Researcher: The target is an HPr family phosphocarrier protein from Sphingomonadales, possibly just one domain of it: MQARTISRSPQNFWGKRSEAGKRSAWGSNRLSKVSAQVLIVNKRGLHARASAKFVGTVAAMQGANVQVTKDRHSAAGGSILGLMMLGAAKGDEITISVEGSDAETQLAELVALIDTGFGED

The starting binder is an antibody Fv: VH: QVQLVQSGAEVKKPGSSVKVSCKASGYSFRDLMISWVRQAPGQGLEYLGIIVRPLDYRNYNEKFKGRVTITADKSTSTAYMELSSLRSEDTAVYYCARIDRDPETNVSSVDVWGQGTMVTVSS VL: DVVMTQSPLSLPVTLGQPASISCRSSQSILINSSESALYWFQQRPGQSPRRLIYKASNRDSGVPDRFSGSGSGTDFTLKISRVEAEDVGVYYCMQSLRLPWTFGQGTKLEIK

Here is the predicted structure of the unmutated complex.
């Protein structure tokens, strides 16, 4: 199963706006915020081991601010307890947001982790 | 009004174990979430571990290398912390504390603390 | 582990005067772009800790408005605008973004 990476927020480059408002930085603004909706495919969902793998992946990233949202609740991508408490089960949709200078690549890596079921099943 | 009431003070010999209880009242215990923290005399606060009951998740501070076991009993609304292979440096006040979760950000911390249980380890 | 460093460790203050306590984390503890997993606790002599501030700047219920928290990411401050006698005790910062949760060393506030 594959999820498509779709930017949901205005980018920081020329002609784009952040969710918090317009970004006026021109030419030298390297921060971007990207997001994707992804289905949970592994049998146990965002349980302790899956959440630990997600957190480990985020911890290896430089300059990334990662947030995971299910319904109207969110968790920091670096918080194993927060991720588990989202209660995301197989078949649930979550949104992954990444902000930073390498956000698109980092989002793609996290989406791939989820699409492969965290290496389980 | 949430209250956490801990078991009484204990005096133990080196090499033995201690099990401290923490009974919650005034709080729905369906989602029992408790942290344990200790404080040696005149010293600061030190994280021991957590239990998050509906997820059956436990985390322990690696400093204790498997000497800490945290459990819970839903029927009595009681959490337990057991520390084994006691040493004199384990002399401390042991606190349980309720984990409070911000529902919007899912960031956790502790908000309500038990009265503390003094554990003295001496030969 | 995220190391939390407080300063000063001892803080003698005259009644009615302001107090300021610094807390610095060895790694960013941002939850998102604006919120940090930083908490302040007060421990009065002979008592259990009491939470004062959650997510760096939010006062807990029942905490007097003379207490305020600020900061983001790695640098945080707890301020008491006018110290009262009941403010004597030890103040701890704590981060809860990463396990193990870690505390600062504590700042002992005393009235002189």
């Amino acid at each position: 199963m594959q999820a498509r990476t779709i930017s949901r927020s205005p980018q920081n480059f020329w002609g784009k706006r952040s969710e918090a408002g317009k970004r006026s930085a021109w030419g030298s603004n390297r921060l971007s915020k990207v997001s994707a909706q992804v289905l949970i495919v592994n049998k146990r969902g965002l349980h302790a081991r899956a959440s630990a793998k997600f957190v480990g992946t985020v911890a290896a990233m430089q300059g990334a601010n990662v947030q995971v949202t299910k319904d109207r609740h969110s968790a920091a991508g670096g918080s194993i307890l927060g991720l588990m408490m989202l209660g995301a089960a197989k078949g649930d949709e979550i949104t992954i947001s990444v902000e930073g200078s390498d956000a698109e690549t980092q989002l793609a890596e996290l989406v791939a982790l989820i699409d492969t079921g965290f290496g389980e099943d | 009004q949430v209250q956490l009431v801990q078991s009484g003070a204990e005096v133990k010999k080196p090499g033995s174990s201690v099990k401290v209880s923490c009974k919650a009242s005034g709080y729905s215990f369906r989602d029992l979430m408790i942290s344990w923290v200790r404080q040696a005399p005149g010293q600061g606060l030190e994280y021991l571990g957590i239990i998050v009951r509906p997820l059956d998740y436990r985390n322990y501070n690696e400093k204790f290398k498997g000497r800490v076991t945290i459990t819970a009993d839903k029927s009595t609304s009681t959490a337990y912390m057991e520390l084994s292979s006691l040493r004199s440096e384990d002399t401390a006040v042991y606190y349980c504390a309720r984990i409070d979760r911000d529902p919007e950000t899912n960031v956790s911390s502790v908000d309500v603390w038990g009265q503390g249980t003094m554990v003295t380890v001496s030969s | 582990d995220v190391v939390m460093t407080q300063s000063p460790l001892s803080l003698p203050v005259t009644l009615g005067q302001p107090a300021s306590i610094s807390c610095r984390s060895s790694q960013s503890i941002l939850i998102n772009s604006s919120e940090s997993a930083l908490y302040w606790f007060q421990q009065r002599p002979g008592q259990s800790p009491r939470r004062l501030i959650y997510k760096a700047s939010n006062r807990d219920s029942g905490v007097p408005d003379r207490f305020s928290g600020s900061g983001s990411g790695t640098d945080f401050t707890l301020k008491i605008s006018r110290v009262e006698a009941e403010d004597v005790g030890v103040y701890y910062c704590m981060q809860s973004l990463r396990l193990p949760w870690t505390f600062g060393q504590g700042t002992k506030l005393e009235i002189k």

Where do they meet?

Modeller: I'll call the heavy and light chains HC and LC, numbering each sequentially rather than by an antibody scheme. The site centres on a hydrophobic target helix carrying Ile80, Leu81, Gly82, Met84, Met85 and Leu86. HC Met33, Val52, Leu55, Tyr57 and Arg101 gather around it with LC Leu99, while CDR-H3 hydrogen-bonds to target Ser74 on a nearby strand. Every structure and every effect on binding here is a computed judgement about a predicted interface, not a measurement.

Researcher: Does the HC p.Ile50Lys candidate gain or lose affinity relative to the start?

Modeller: It is predicted to lose affinity. HC Ile50, in CDR-H2, only grazes target Leu81, yet with lysine no reliable bound arrangement emerges. A charge beside that hydrophobic residue may be costly.

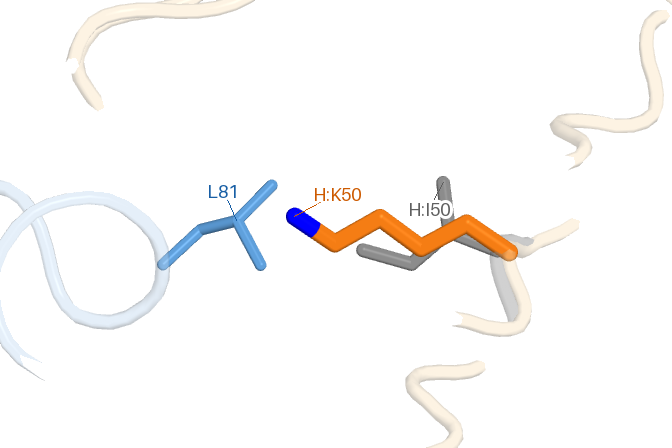
HC p.Ile50Lys laid onto the earlier pose, with the old side chain gray, the new one orange and target Leu81 blue. Each close-up shows one of several predicted models, with close polar atoms joined by dashes; the text goes by what most predictions agree on, which may be fewer bonds.

Researcher: Is binding stronger or weaker with HC p.Val52Trp?

Modeller: Weaker, by prediction. HC Val52 in CDR-H2 rests against target Leu81, and the tryptophan candidate cannot be placed with confidence. The large ring probably overfills a space suited to valine.

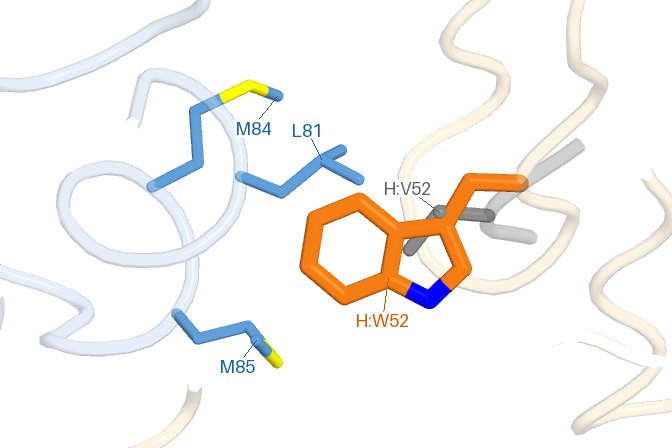
HC p.Val52Trp with target Leu81, Met84 and Met85.

Researcher: Could LC p.Leu99Trp boost binding?

Modeller: No, it is expected to reduce it. LC Leu99 in CDR-L3 lies against target Ile80, whereas tryptophan leaves the docking uncertain. Both side chains are hydrophobic, so size or shape is the likelier problem.

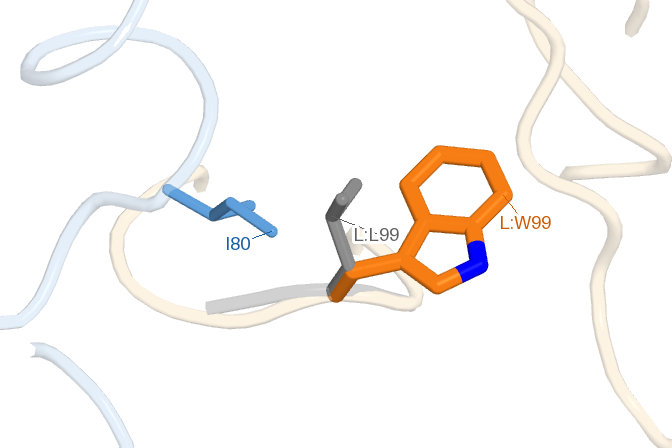
LC p.Leu99Trp laid onto the earlier pose, with target Ile80.

Researcher: How does HC p.Asn106Ser change affinity?

Modeller: Predicted affinity stays about the same. At this CDR-H3 position, both residues hydrogen-bond to the backbone of target Ser74 and touch Gly82, so serine seems an adequate stand-in. Its added contact with target Ala75 brings no clear benefit, and asparagine stays.

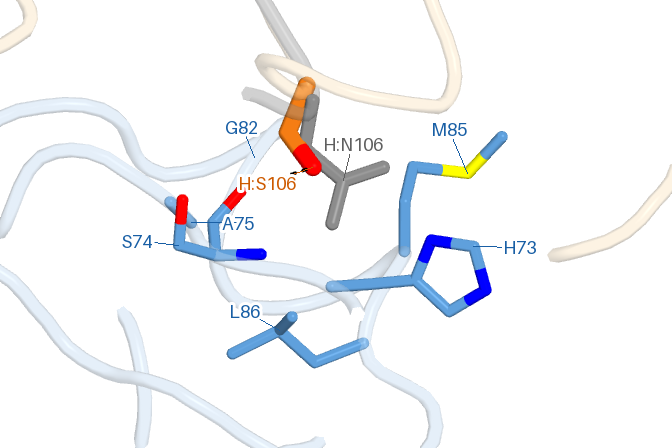
HC p.Asn106Ser with target Ser74, Ala75, Gly82 and their neighbours.

Researcher: Tell me whether HC p.Ile50Thr raises binding.

Modeller: It doesn't; modelled binding falls. Isoleucine's light touch on target Leu81 gives way to a complex with no dependable pose. Since small, neutral threonine suffers as well as lysine, the position probably needs hydrophobic bulk, perhaps to support the antibody's own loops.

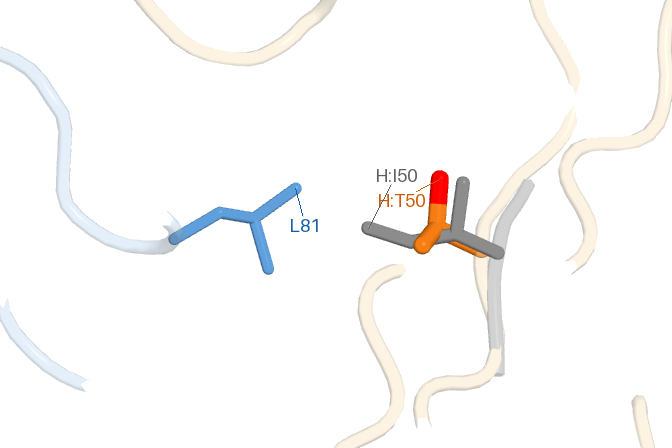
HC p.Ile50Thr with target Leu81.

Researcher: What affinity change is expected for HC p.Asn106Gln?

Modeller: A predicted increase, making this the running best. Glutamine gives up the hydrogen bond to target Ser74 but keeps Gly82 and adds Ala75 and Leu86. Its extra methylene plausibly lets it fit across both strand and helix. Elsewhere, LC Asn32 comes to rest against target Gln67.

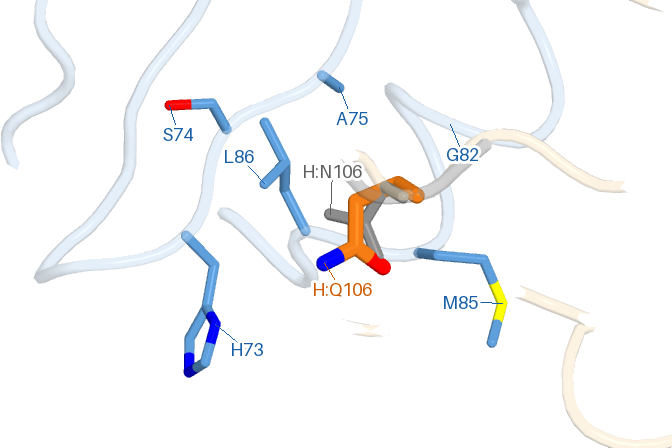
HC p.Asn106Gln with target Ser74, Ala75, Gly82, Leu86 and their neighbours.

Researcher: Does adding HC p.Glu104His gain or lose affinity against that running best?

Modeller: It gains predicted affinity and is carried forward. The backbone of HC Glu104, in CDR-H3, hydrogen-bonds to that of target Ser74, while histidine merely brushes that residue. HC Arg101 recovers a hydrogen bond to the target Met85 backbone, and HC Leu55 loses contact with Met85. This mixed exchange doesn't clearly explain the gain.

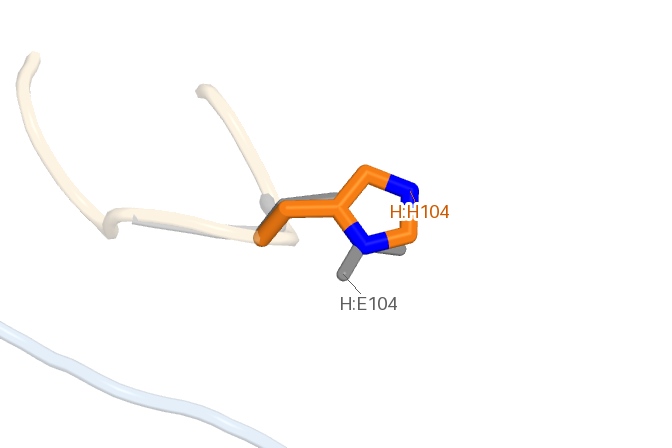
HC p.Glu104His, with no target residue near enough to draw.

Researcher: Stronger or weaker with HC p.Arg101Gln?

Modeller: Neither; computed binding is about equal, so arginine stays. Glutamine at this CDR-H3 position still leans on target Met85 but lacks the hydrogen bond to its backbone. Two gains may compensate: HC Leu55 meets target Met85 again, and the LC Ile31 backbone hydrogen-bonds to target Gln67.

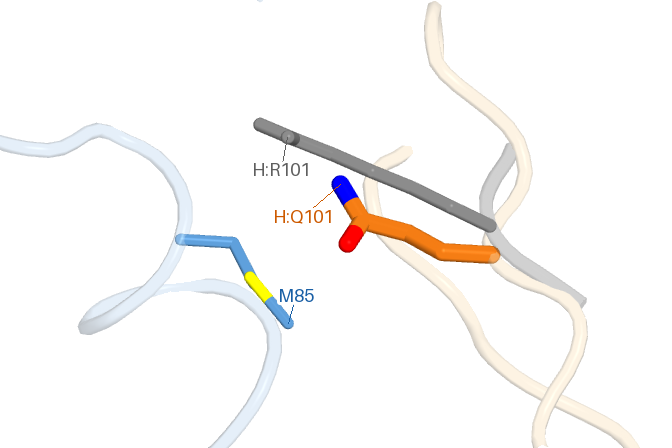
HC p.Arg101Gln with target Met85.

Researcher: Could HC p.Pro54Lys strengthen binding?

Modeller: Yes, it is predicted to, and it joins the running best. Neither residue at this CDR-H2 position keeps steady contact with the target. Elsewhere, HC Gln106 reaches target Met85 and the LC Ile31 backbone bonds to target Gln67, while HC Arg101 loses its hydrogen bond to Met85. Replacing rigid proline may let the loop settle differently, though the contacts don't establish a cause.

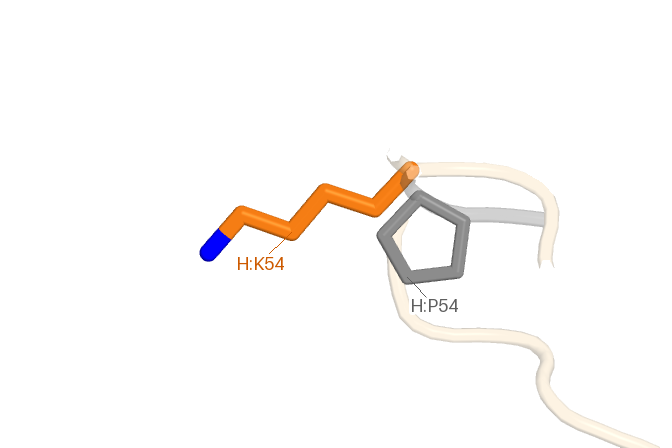
HC p.Pro54Lys, with no target residue within drawing range.

Researcher: How does the reverse substitution HC p.His104Glu affect affinity now?

Modeller: It leaves modelled affinity about unchanged, and histidine is kept. In this background, both residues make the same backbone-to-backbone hydrogen bond with target Ser74, which needs no particular side chain. Histidine's earlier advantage apparently depends on its surroundings.

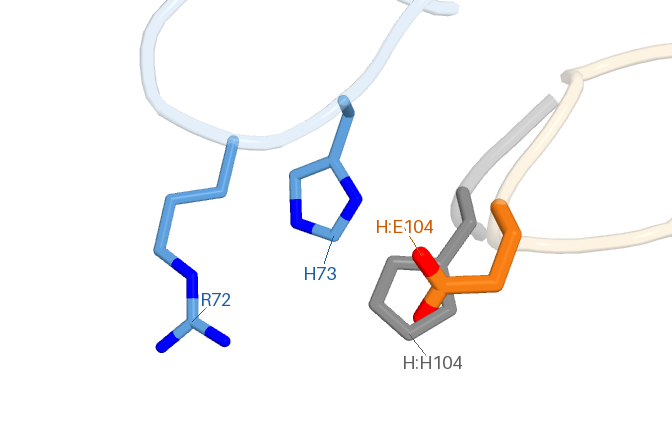
HC p.His104Glu with target Arg72 and His73.

Researcher: Does LC p.Leu99Tyr raise binding?

Modeller: It doesn't; predicted binding drops sharply. Leucine by now only skims target Ile80, yet the tyrosine candidate has no convincing bound pose. Taken with tryptophan, this suggests that large aromatic rings fit poorly here. A faint contact does not necessarily mean spare room.

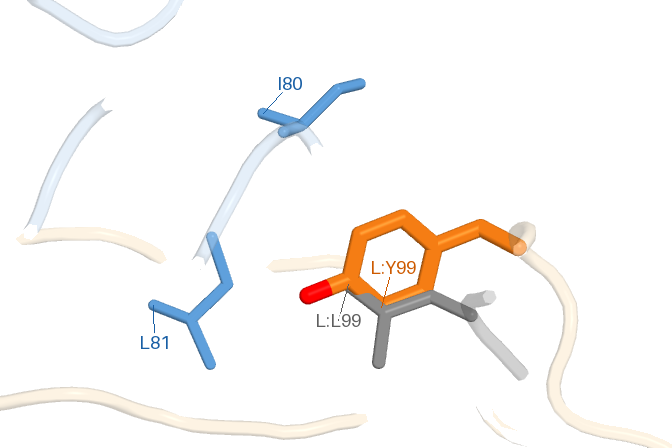
LC p.Leu99Tyr with target Ile80 and Leu81.

Researcher: What is the expected change for HC p.Gln106Ser?

Modeller: A decrease in computed affinity, so glutamine remains. It nestles against target Ala75, Gly82, Met85 and Leu86, whereas serine makes only glancing contact with Ser74, Ala75, Gly82 and Leu86. Serine matches asparagine but trails glutamine, consistent with a benefit from longer reach.

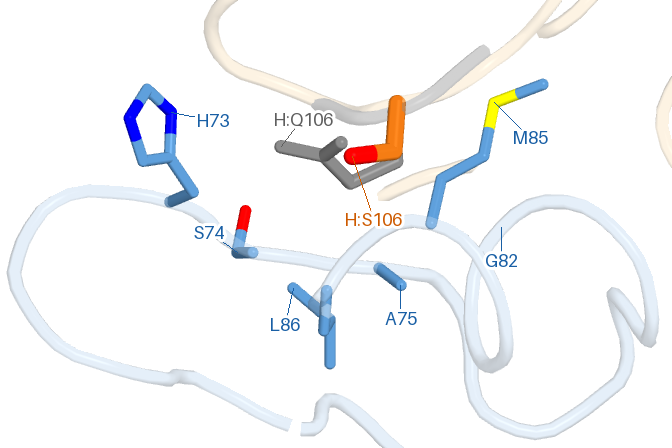
HC p.Gln106Ser with target Ala75, Gly82, Met85, Leu86 and their neighbours.

Researcher: Does the HC p.Val107Asp candidate lose or gain affinity?

Modeller: It gains, according to the prediction, and becomes the running best. Neither valine nor aspartate at this CDR-H3 position touches the target consistently, so contacts offer no explanation. An effect on loop shape or overall charge is possible.

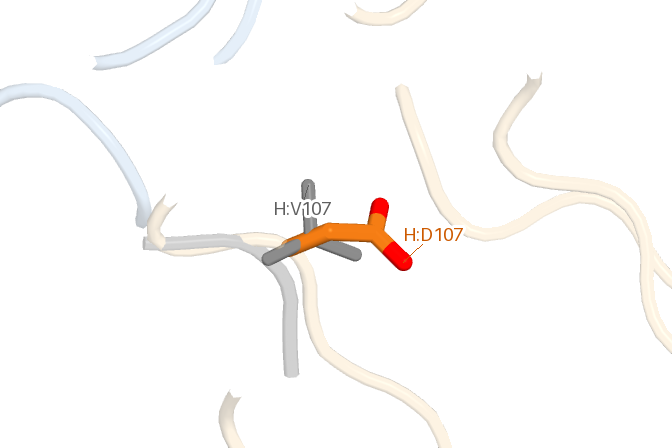
HC p.Val107Asp, with no target residue close enough to show.

Researcher: Is binding stronger or weaker with HC p.Tyr57Asp?

Modeller: Far weaker in the model, so tyrosine stays. From CDR-H2, its ring lies against target Ala48 and Met84. Aspartate touches target His47 and Ala48 and hydrogen-bonds to the Ala48 backbone, but loses Met84, and the pose shifts. HC Ile50 now meets target Leu81, and HC Lys54 meets target Gly87 while approaching the like charge of target Lys70. Meanwhile, HC Leu55 leaves target Met84, HC His104 loses its backbone bond to target Ser74, and HC Gln106 leaves target Gly82. The ring probably holds the antibody in an orientation that those other contacts depend on.

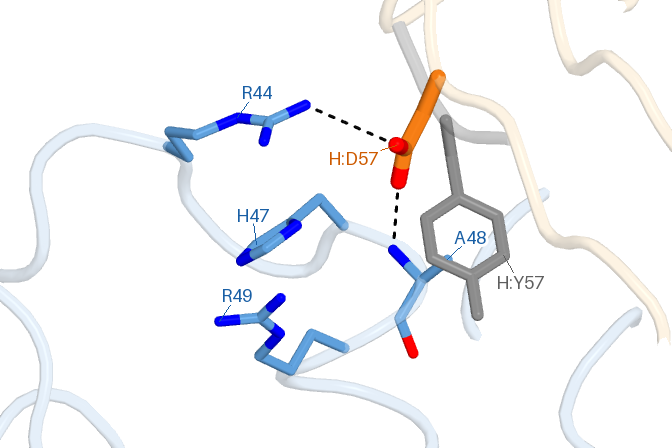
HC p.Tyr57Asp, with the old binder laid onto the new pose beside target Arg44, His47, Ala48 and Arg49.

Researcher: Could LC p.Arg98Gly boost binding?

Modeller: No, binding is expected to stay level, and the substitution is not kept. Arginine in CDR-L3 just brushes target Gly78, and glycine makes no lasting contact, so that touch seems to contribute little.

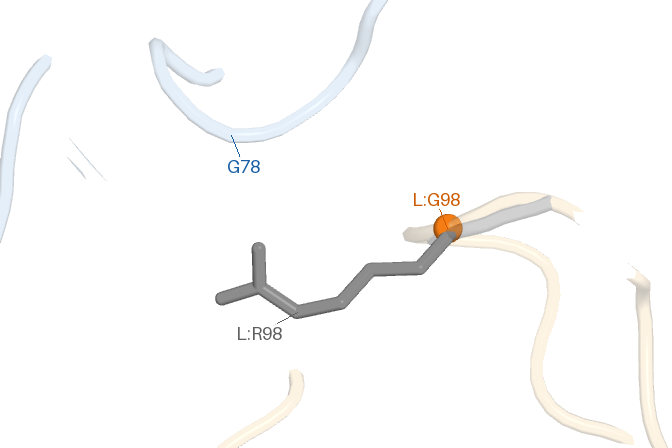
LC p.Arg98Gly with target Gly78.

Researcher: Which design is best overall?

Modeller: The one combining HC p.Pro54Lys, p.Glu104His, p.Asn106Gln and p.Val107Asp. It is predicted to bind far better than the start, with a confidently modelled interface.

Its sequence is: VH: QVQLVQSGAEVKKPGSSVKVSCKASGYSFRDLMISWVRQAPGQGLEYLGIIVRKLDYRNYNEKFKGRVTITADKSTSTAYMELSSLRSEDTAVYYCARIDRDPHTQDSSVDVWGQGTMVTVSS VL: DVVMTQSPLSLPVTLGQPASISCRSSQSILINSSESALYWFQQRPGQSPRRLIYKASNRDSGVPDRFSGSGSGTDFTLKISRVEAEDVGVYYCMQSLRLPWTFGQGTKLEIK

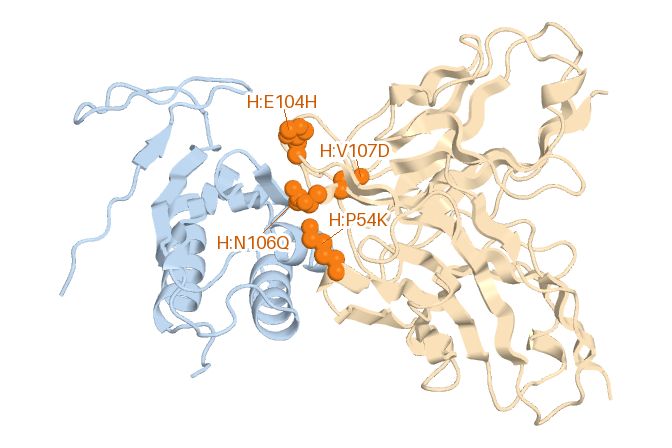
The final complex, with the target pale blue, the binder pale orange and side chains that differ from the start as orange spheres.

Researcher: What does this target want from a binder?

Modeller: The predictions favor close packing on its hydrophobic helix, edged by hydrogen bonds to its strands. HC Leu55 covers target Met84 and Met85, HC Tyr57 covers target Ala48 and Met84, HC Arg101 rests on target Met85, and HC Gln106 spans target Ala75, Gly82, Met85 and Leu86. The backbones of HC Pro103, HC His104 and LC Ile31 bond to target His73, Ser74 and Gln67, respectively.

For side chains, they favor tyrosine's ring at HC 57, glutamine's reach at HC 106, and the original aliphatic residues at HC 50, HC 52 and LC 99. HC 101, HC 104 and LC 98 appear more tolerant. Lysine at HC 54 and aspartate at HC 107 are favored without steady target contact, so loop positions beside the interface deserve attention too. The predictions argue against polar residues at HC 50, large aromatics at HC 52 or LC 99, shortening HC 106, and trading the HC 57 ring for a small acidic group.